# Reshaping a minibinder against the phosphodiesterase YhjH

The target is the cyclic di-GMP phosphodiesterase YhjH from Yokenella regensburgei: MTRDVFVTLNIDDEIADYILDNQDIAEFLLQHRFLRLEIDEAFSEFHSKSKMIKLRMLSQLSHLWLGGFGGGLTNLTLLERVSFEYIKLDRLFFLSHFDTHSLYHLCSYASRSSQGIIVDGVDNEEQQQASWALGAVAASGELWKPLNYCAGE

The starting design is an 87-residue minibinder: MSEEEIKKEILKLAAEAIEAKEKENIKEYLEKKLEVAVEFKKLLIKEEGKDDNEPIIVSITVSRKEGEKNPAIVAKYSFLLDEKEKN

In silico complex, binder last:
């Protein structure tokens, strides 16, 4: 089977509104199934009593990823109301808490609510082992050959 | 299309996206970012098999540092935590 690689794009409320108002963009997302929309905890529907209508409409166009999990006012009930494919742990939150019981329990909950968690900041073997113990499915950090693309000129 | 031609197209699209963002043209900004993502996928396909550990996720940010002529594209790569690596 050919390797599947996802390309993720961070979106905010303004971009989300634009996607939902434009059929051409919606069709583009449906035609390019490797694209994923990443939403962080700053998204307005996380901080309102809304029925998550925008998030549910976006999920019809692409799989949604939650970014920056644990870095702010995380509302765990949102994971029951919106289906996120993957949940990306906030880098600073992971680095500060990777050896704690509370992070383990949080990650266990997030993993049951999704296809798994992704960690950022795995720069050494201790952090890699912690990522495995937390049940992470994927990771980024200096432990791997940097494949970051930085282009200019 | 060669790997180098894809990289040049990515840079062109990124510059157009940044220009659109600076003009507050959200439509063009989003459309160009989507085109960057498609071209980046083509690049990943061209690079398939070159390394032992290939990414499964690419997260793309397009920006320009103050004072720089050219846009910067930051693609953060994430890798599968394979159980075989534990052995």
């Amino acid at each position: 089977m050919t390797r599947d690689v996802f390309v993720t794009l961070n979106i905010d409320d303004e971009i989300a509104d634009y996607i939902l108002d434009n059929q051409d963009i919606a069709e583009f997302l449906l035609q390019h199934r490797f694209l994923r929309l990443e939403i962080d905890e700053a998204f307005s529907e996380f901080h309102s009593k809304s029925k998550m209508i925008k998030l549910r409409m976006l999920s019809q166009l692409s799989h949604l990823w939650l970014g920056g999990f644990g870095g702010g006012l995380t509302n765990l009930t949102l994971l029951e109301r919106v289906s996120f494919e993957y949940i990306k742990l906030d880098r600073l939150f992971f680095l500060s808490h990777f050896d704690t019981h509370s992070l383990y329990h949080l990650c266990s909950y997030a993993s049951r609510s999704s296809q798994g968690i992704i960690v950022d900041g795995v720069d050494n073997e201790e952090q890699q082992q912690a990522s495995w113990a937390l049940g992470a499915v994927a990771a980024s950090g200096e432990l791997w050959k940097p494949l970051n693309y930085c282009a200019g000129e | 299309m060669s790997e180098e031609e894809i990289k040049k197209e990515i840079l062109k699209l990124a510059a157009e996206a940044i220009e659109a963002k600076e003009k507050e043209n959200i439509k063009e900004y989003l459309e160009k970012k989507l085109e960057v993502a498609v071209e980046f996928k083509k690049l990943l396909i061209k690079e398939e098999g070159k390394d032992d550990n290939e990414p499964i996720i690419v997260s793309i940010t397009v920006s320009r540092k103050e004072g720089e002529k050219n846009p910067a594209i930051v693609a953060k790569y994430s890798f599968l935590l394979d159980e075989k690596e534990k052995n």

The site is broad. The binder's second helix rests on a hydrophobic patch that includes target L9, I15, Y18, I25, F28 and F34. Its first strand pairs with the target backbone at F6 and T8, while its second strand and the following loop pair with target A139 and V137, near W132 and W144. Binder K7, F40 and I73 gather around target Y149.

All structures and binding outcomes here come from computation, not from experiment. Each mutant is built on, and compared with, the best design so far, which we call the reference. Changes always refer to binder residues.

## 1. K27E + I57M + N70V

Binder K27, in the second helix, lies against target Y18. I57, in the first strand, contacts target W65 and I118, and loop residue N70 meets target G152.

This mutant is predicted to perform on par with the reference, which stays. The glutamate adds a hydrogen bond to target Y18, the methionine trades target I118 for T8 and K88, and the valine still meets target G152. These may be tolerant positions, or gains and losses may cancel.

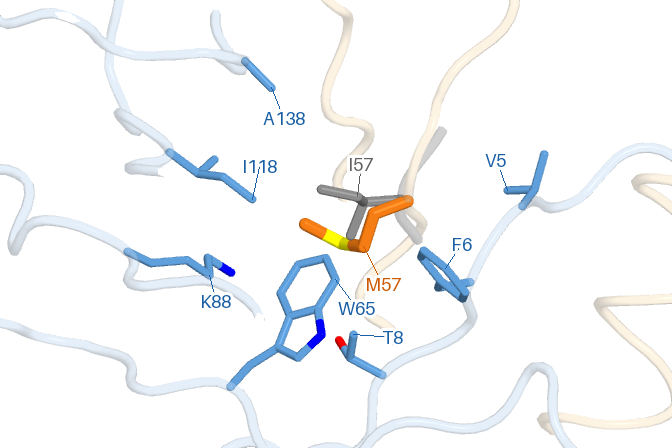
I57M beside target T8, W65, K88 and I118, with the old side chain gray, the new one orange and target residues blue. These views use one predicted model apiece and draw its polar contacts as dashes; the discussion ignores those that don't recur across predictions.

## 2. L44I + I56L + S59E

Binder L44, in the second helix, grazes target V5. In the first strand, I56 pairs its backbone with target F6, and S59 hydrogen-bonds to target T8 and K88.

With these changes, modelled binding is impaired, so none is kept. The isoleucine settles against target V5 and the leucine preserves the pairing. The glutamate forms a salt bridge with target K88 but sits near the like charge of target E38. Binder I60 loses its backbone bond to target T8. Any of the three changes could be responsible.

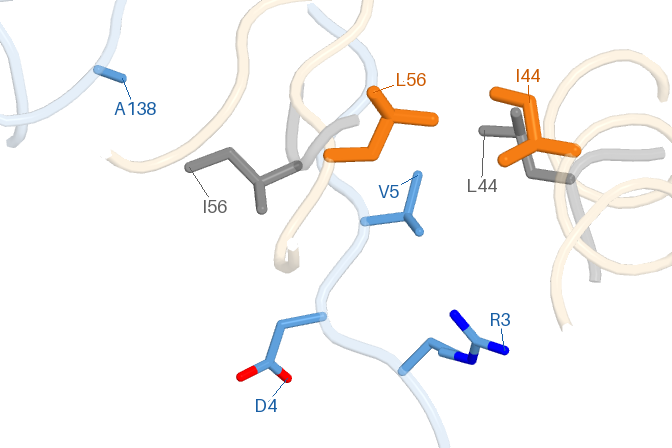
I56L and L44I near target R3, D4, V5 and A138.

## 3. V58F + E66N + N70K

Binder V58 pairs its backbone with target F6 and T8. In the loop that follows, E66 has no lasting contact and N70 meets target G152.

Predicted affinity falls, and the reference stands. The phenylalanine keeps the strand pairing, but neither new loop residue holds on to the target. The binder's second helix loses contacts with target V5, L9 and H32, perhaps because the bulky ring shifts it.

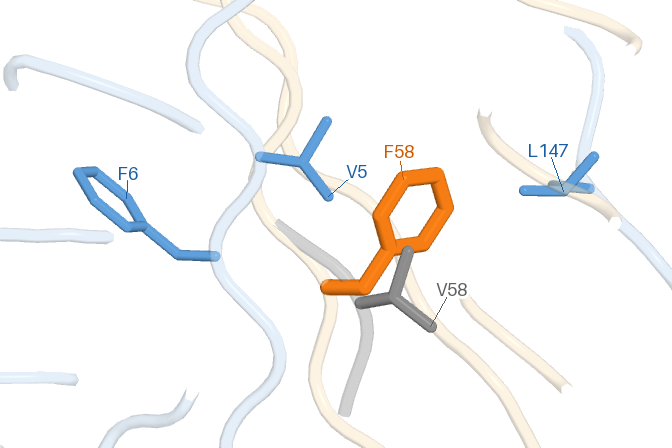
V58F alongside target V5, F6 and L147.

## 4. E31L + A37N + E54R

In the binder's second helix, E31 brushes target I25 and A37 rests on target L9. Loop residue E54 forms a salt bridge with target R3.

The mutant is predicted to do far worse than the reference and is dropped. No reliable pose emerges, so there are no new contacts to read. A polar amide beside a leucine is a plausible liability, as is an arginine facing another arginine.

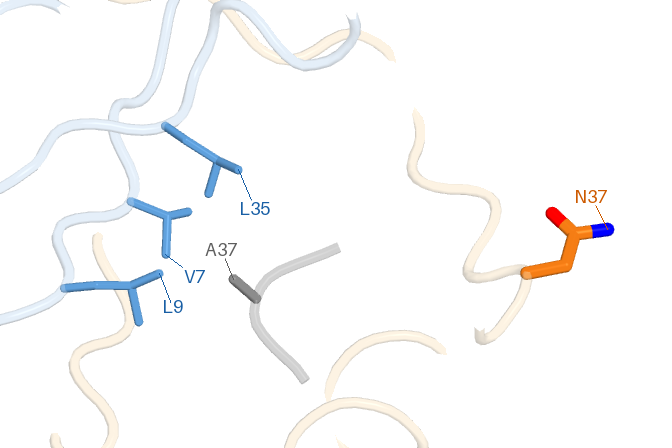
A37N, overlaid on the reference pose, with target V7, L9 and L35.

## 5. A37V + A75L

Binder A37 rests on target L9, while A75, in the second strand, only skims target L147, N148 and Y149.

The pair brings a large predicted impairment and is discarded. The valine contacts target V7, F34 and L35, and the leucine reaches target L147 and Y149. However, hydrogen bonds to the backbone of target V5 and T8 disappear. The added bulk may disturb the fit, and β-branched valine is a poor helix former, but neither change is tested alone.

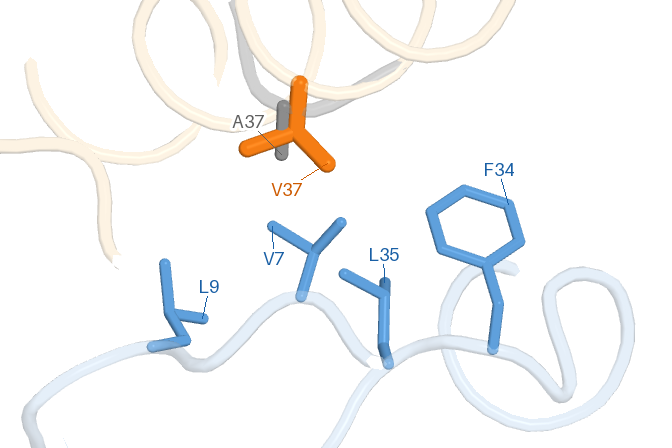
A37V among target V7, L9, F34 and L35.

## 6. D51E + S59E

Binder loop residue D51 forms a salt bridge with target K145, and S59 hydrogen-bonds to target T8 and K88.

Computed affinity improves, and this mutant becomes the reference. Binder E51 has no stable contact, whereas E59 forms a salt bridge with target K88 and a hydrogen bond to target N10, despite the nearby target E38.

That makes S59E the tempting explanation, but it is not isolated. It also appeared in mutant 2, without the bond to target N10, so any benefit seems to depend on context.

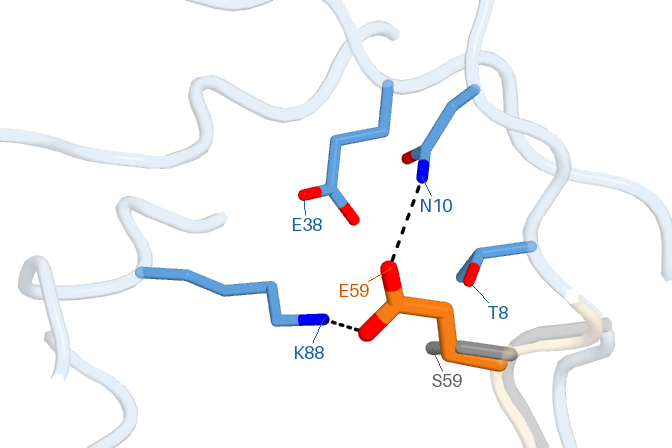
S59E with target T8, N10, E38 and K88.

## 7. L11I + F79L

Binder L11, in the first helix, lightly touches target C150. F79, in the second strand, pairs with the backbone of target A139 and leans on target W144.

The model places this mutant far below the reference, which is retained. The isoleucine contacts target A151, and the leucine keeps both of the phenylalanine's partners. Elsewhere, contacts with target V5 and I118 go. Losing an aromatic ring beside the tryptophan may matter, but the contacts do not explain so large a drop.

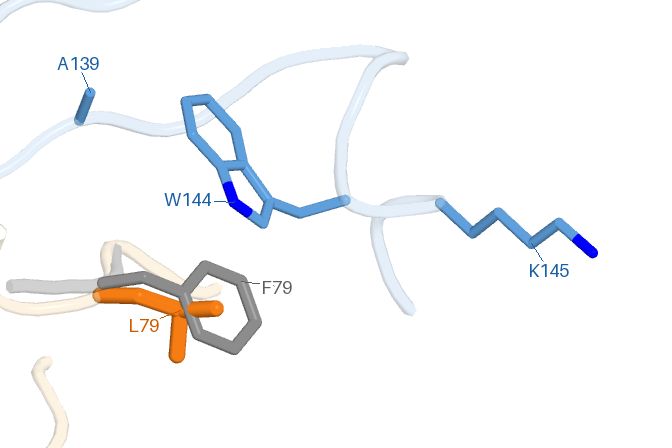
F79L next to target A139, W144 and K145.

## 8. E48D + E59Q + Y77R

Binder loop residue E48 skims target M1, T2 and R3. E59 engages target N10 and K88, close to target E38, and Y77, in the second strand, grazes target A139 and S140.

Binding is predicted to suffer badly, and the changes are dropped. The model cannot place the binder with confidence. Glutamine cannot form the salt bridge with target K88, and arginine replaces an aromatic ring with a charge, but how the cost is shared is unknown.

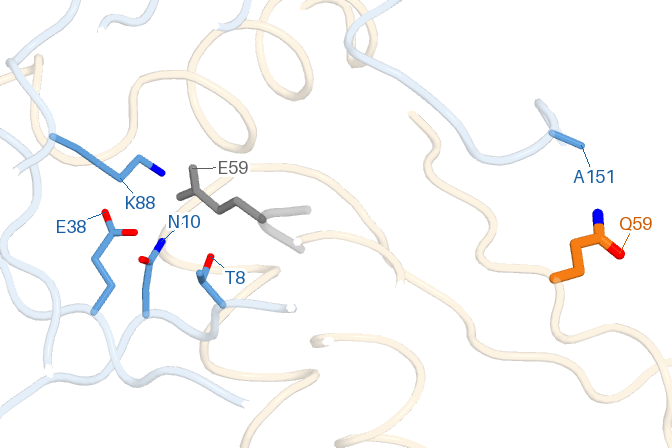
E59Q, overlaid on the reference pose, with target T8, N10, E38 and K88.

## 9. A37F

In the current reference, binder A37 makes only glancing contact with target V7, L9, F34 and L35.

Predicted affinity rises, and A37F is carried forward. The ring packs against target V7, L9 and L35, probably filling hydrophobic space that alanine leaves open. The mutants with asparagine or valine here both carried other changes, but they are consistent with a preference for a large nonpolar group that reaches well out from the helix.

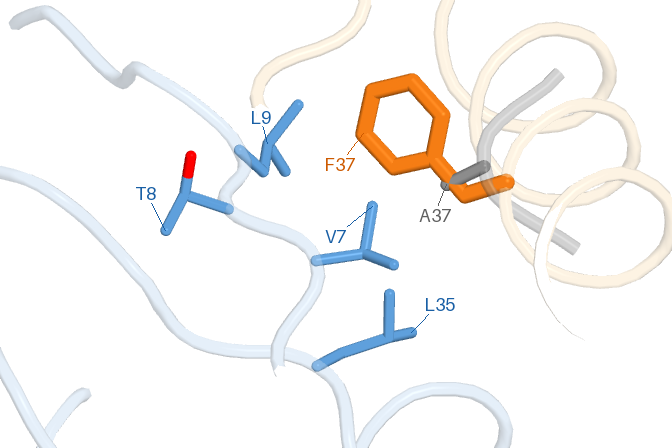
A37F against target V7, T8, L9 and L35.

## 10. D52K + E54D + E85D

All three positions lie in binder loops. D52 and E85 have no persistent target contact, and E54 now only brushes target R3.

This mutant is predicted to outperform the reference and takes its place. None of the new side chains holds a steady contact, so the interface does not explain the gain. An effect on loop shape or overall charge is possible.

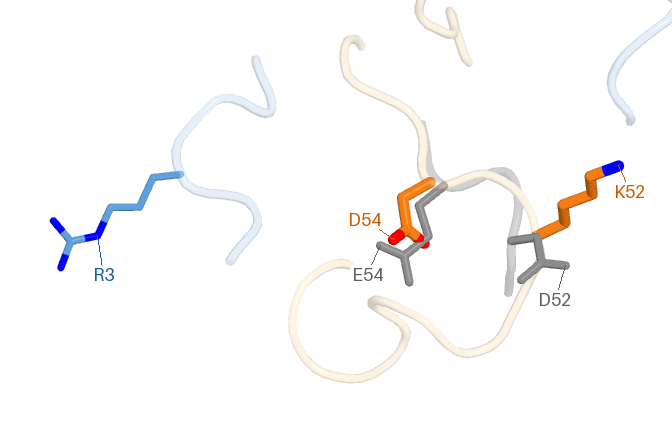
E54D and D52K shown with target R3.

## 11. L81Y

Binder L81, in the loop after the second strand, nestles against target S131 and the stretch from A136 to A139, and pairs its backbone with target V137.

The swap impairs modelled binding, so leucine stays. Tyrosine keeps the backbone pairing, adds contacts with target Q128, W132 and W144, and hydrogen-bonds to target S131. Touching more residues need not mean fitting better: the ring may crowd this spot, or burying its hydroxyl may cost more than the new bond repays.

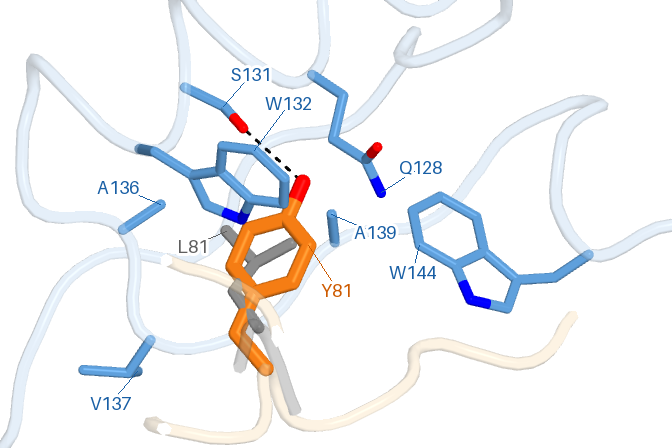
L81Y surrounded by target Q128, S131, W132, V137 and W144.

## 12. V74T

Binder V74, in the second strand, lightly touches target L147 and N148.

Expected affinity is essentially unchanged, and the reference remains. Threonine makes similarly faint contact with target N148, Y149 and C150. It shares valine's branched, strand-friendly shape, which may be all this position needs.

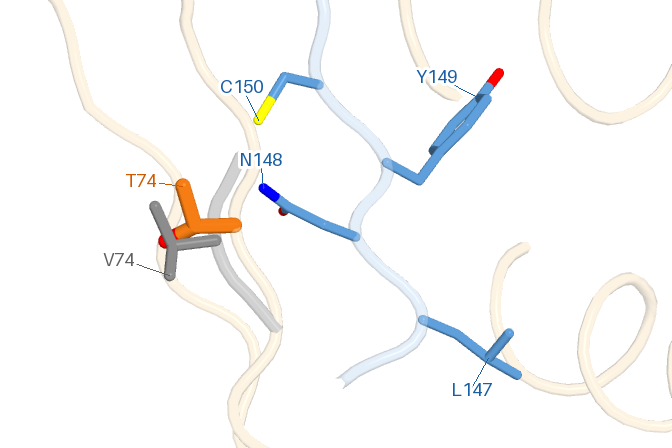
V74T near target L147, N148, Y149 and C150.

## 13. E48F + I56L + L81Y

Binder E48 grazes target M1 and T2. I56 pairs with target F6 and contacts target A138, while L81 sits against target S131 and A136 to A139.

In the model, this mutant does worse than the reference and is set aside. The phenylalanine reaches target L147. The leucine gains a backbone bond to target D4 but loses target A138, and the tyrosine repeats its contacts from mutant 11. L81Y could account for the decline, and its partners evidently do not rescue it.

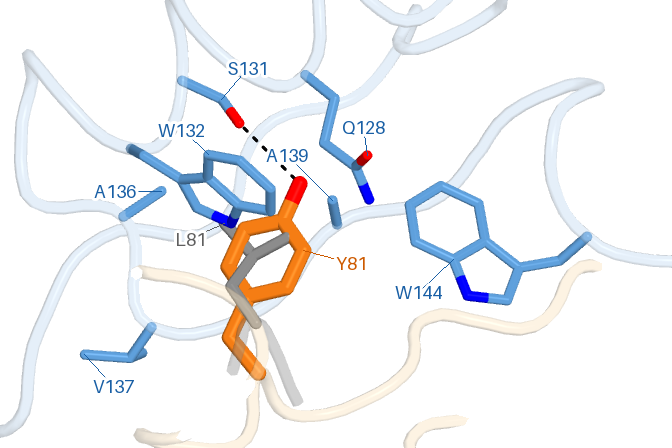
L81Y in the triple mutant, with target Q128, S131, W132 and W144.

## 14. P55M

Binder P55, just before the first strand, makes slight contact with target V5.

The predicted result is weaker binding, and proline is kept. Methionine packs against target F6 and new contacts form at the target's C-terminus, while binder K86 leaves target W132. Proline's rigidity may help set up the strand, since the effects extend well beyond this position.

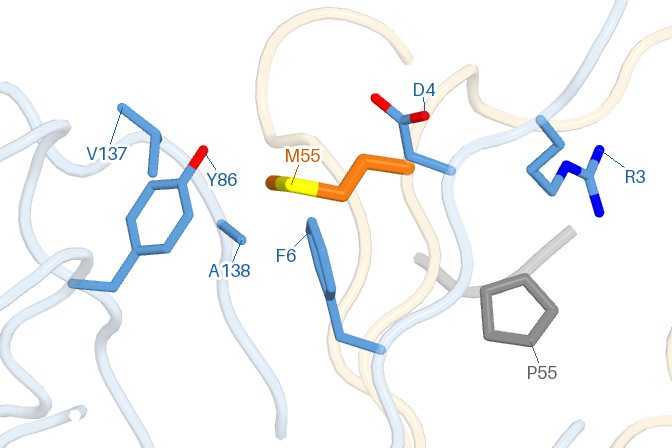
P55M near target R3, D4, F6 and A138, with the earlier binder overlaid on the new pose.

## 15. L11E

Binder L11 rests against target A151, near the end of the target chain.

Predicted affinity holds level, so the reference is unchanged. Glutamate only brushes target A151. Giving up this hydrophobic contact at no clear cost suggests that it is peripheral.

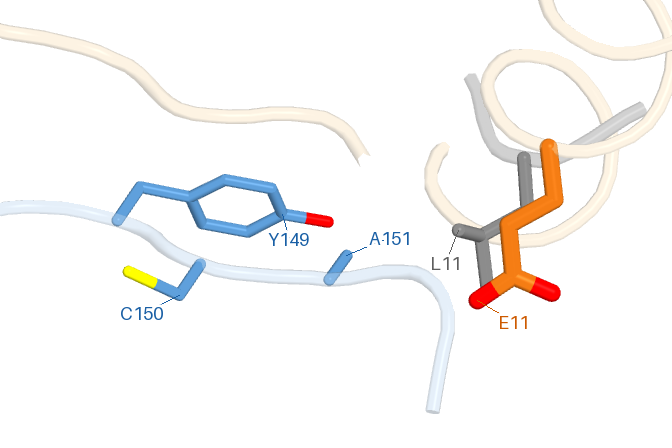
L11E beside target Y149, C150 and A151.

## 16. L11E + K50E + L81Y

Binder L11 contacts target A151, loop residue K50 has no regular partner, and L81 lies against target S131 and A136 to A139.

The combination is predicted to fall short of the reference and is not kept. Binder E11 skims target G152, E50 stays unengaged, and Y81 again hydrogen-bonds to target S131. Since L11E was neutral alone, the tyrosine is the likeliest cause, though K50E may contribute.

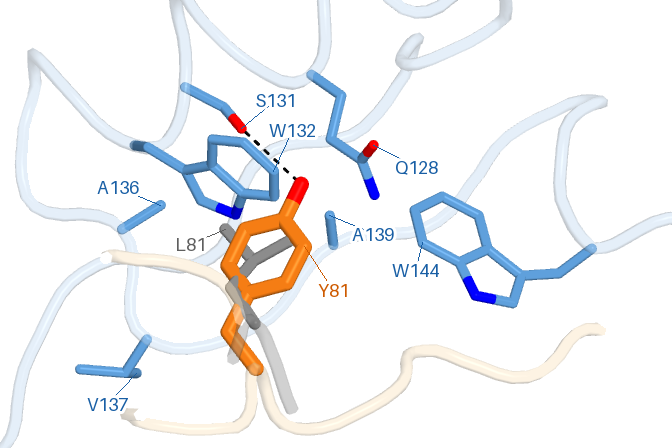
L81Y with target S131, W132, A136, V137 and W144.

## 17. L11E + V74T

Binder L11 leans on target A151, and V74 grazes target L147 and N148.

Together these changes have no net effect on computed binding, and the reference stays. The glutamate makes faint contact with target A151, and the threonine has no lasting partner. Both positions appear tolerant, separately or together.

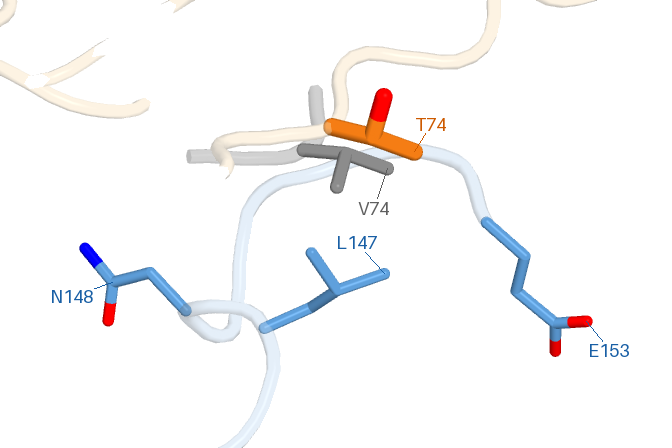
V74T shown with target L147, N148 and E153.

## 18. E48D

Binder E48 just reaches M1 and T2 at the target's N-terminus.

Modelled affinity is reduced, so glutamate stays. The shorter aspartate loses even those light contacts, though they seem too slight to explain the result. It may instead alter the binder's local backbone, and it could have contributed to the drop in mutant 8.

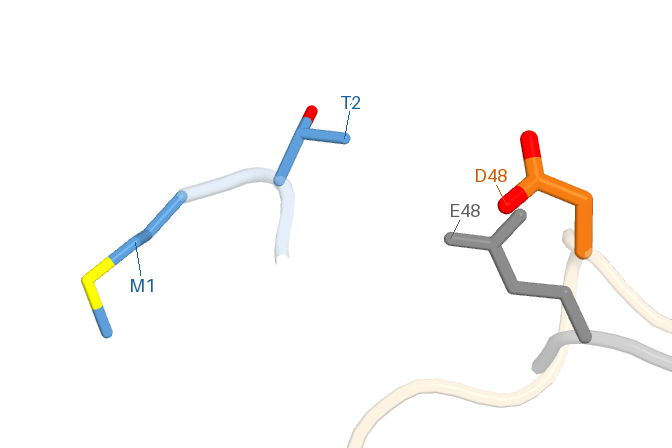
E48D with target M1 and T2.

## 19. N70H + S78A + K86Q

Binder N70 brushes target G152, and S78, in the second strand, skims target I118, A139 and S140. K86, in the binder's tail, lies against target W132.

This mutant is predicted to bind less well than the reference and is dropped. Alanine keeps the same light contacts, while histidine and glutamine lose theirs. A lysine can interact favorably with a tryptophan ring, so K86Q is a suspect, though not an isolated one.

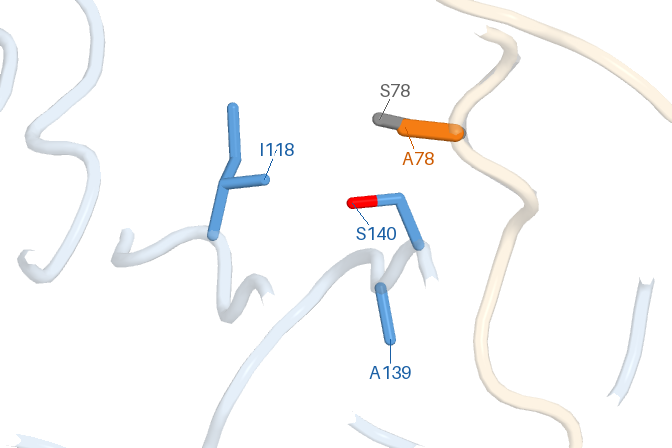
S78A facing target I118, A139 and S140.

## The resulting design

The best design is mutant 10, which carries A37F + D51E + D52K + E54D + S59E + E85D. It is predicted to bind far better than the starting design, and its modelled interface is a confident one.

Its sequence is: MSEEEIKKEILKLAAEAIEAKEKENIKEYLEKKLEVFVEFKKLLIKEEGKEKNDPIIVEITVSRKEGEKNPAIVAKYSFLLDEKDKN

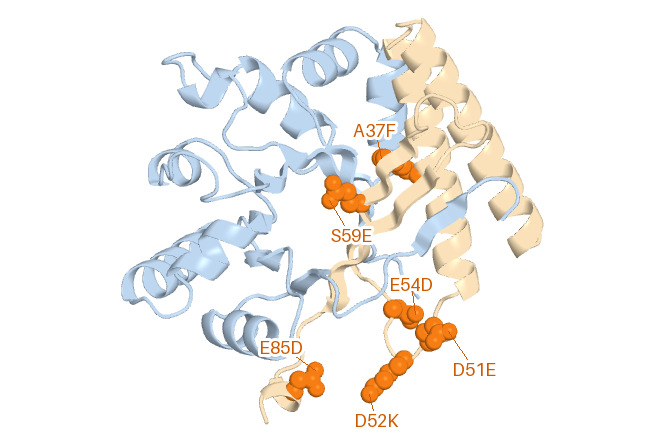
The whole final complex, with the target pale blue, the binder pale orange and side chains that differ from the start as orange spheres.

## What this target wants

The predictions favor a hydrophobic helix face backed by strand pairing. Binder L30, L34, V38 and F37 cover the target's nonpolar patch, and the clearest single gain is the aromatic ring at position 37, against target V7, L9 and L35. Binder I56, V58, F79 and L81 supply backbone bonds to target F6, T8, A139 and V137, while F40 and L43 pack against target Y149.

The favored design also pairs charges: binder E59 with target K88, and binder K76 with target D120. It keeps an aromatic F79 beside target W144 and a lysine, K86, on target W132. The evidence for positions 59, 79 and 86 comes from grouped changes, and position 76 was never varied.

The model prefers leucine to tyrosine at binder position 81, proline to methionine at 55, and glutamate to aspartate at 48. Positions 11 and 74 tolerate the polar replacements tried. Above all, the predictions argue against adding bulk merely to gain contacts, especially where the target's backbone hydrogen bonds are lost along the way.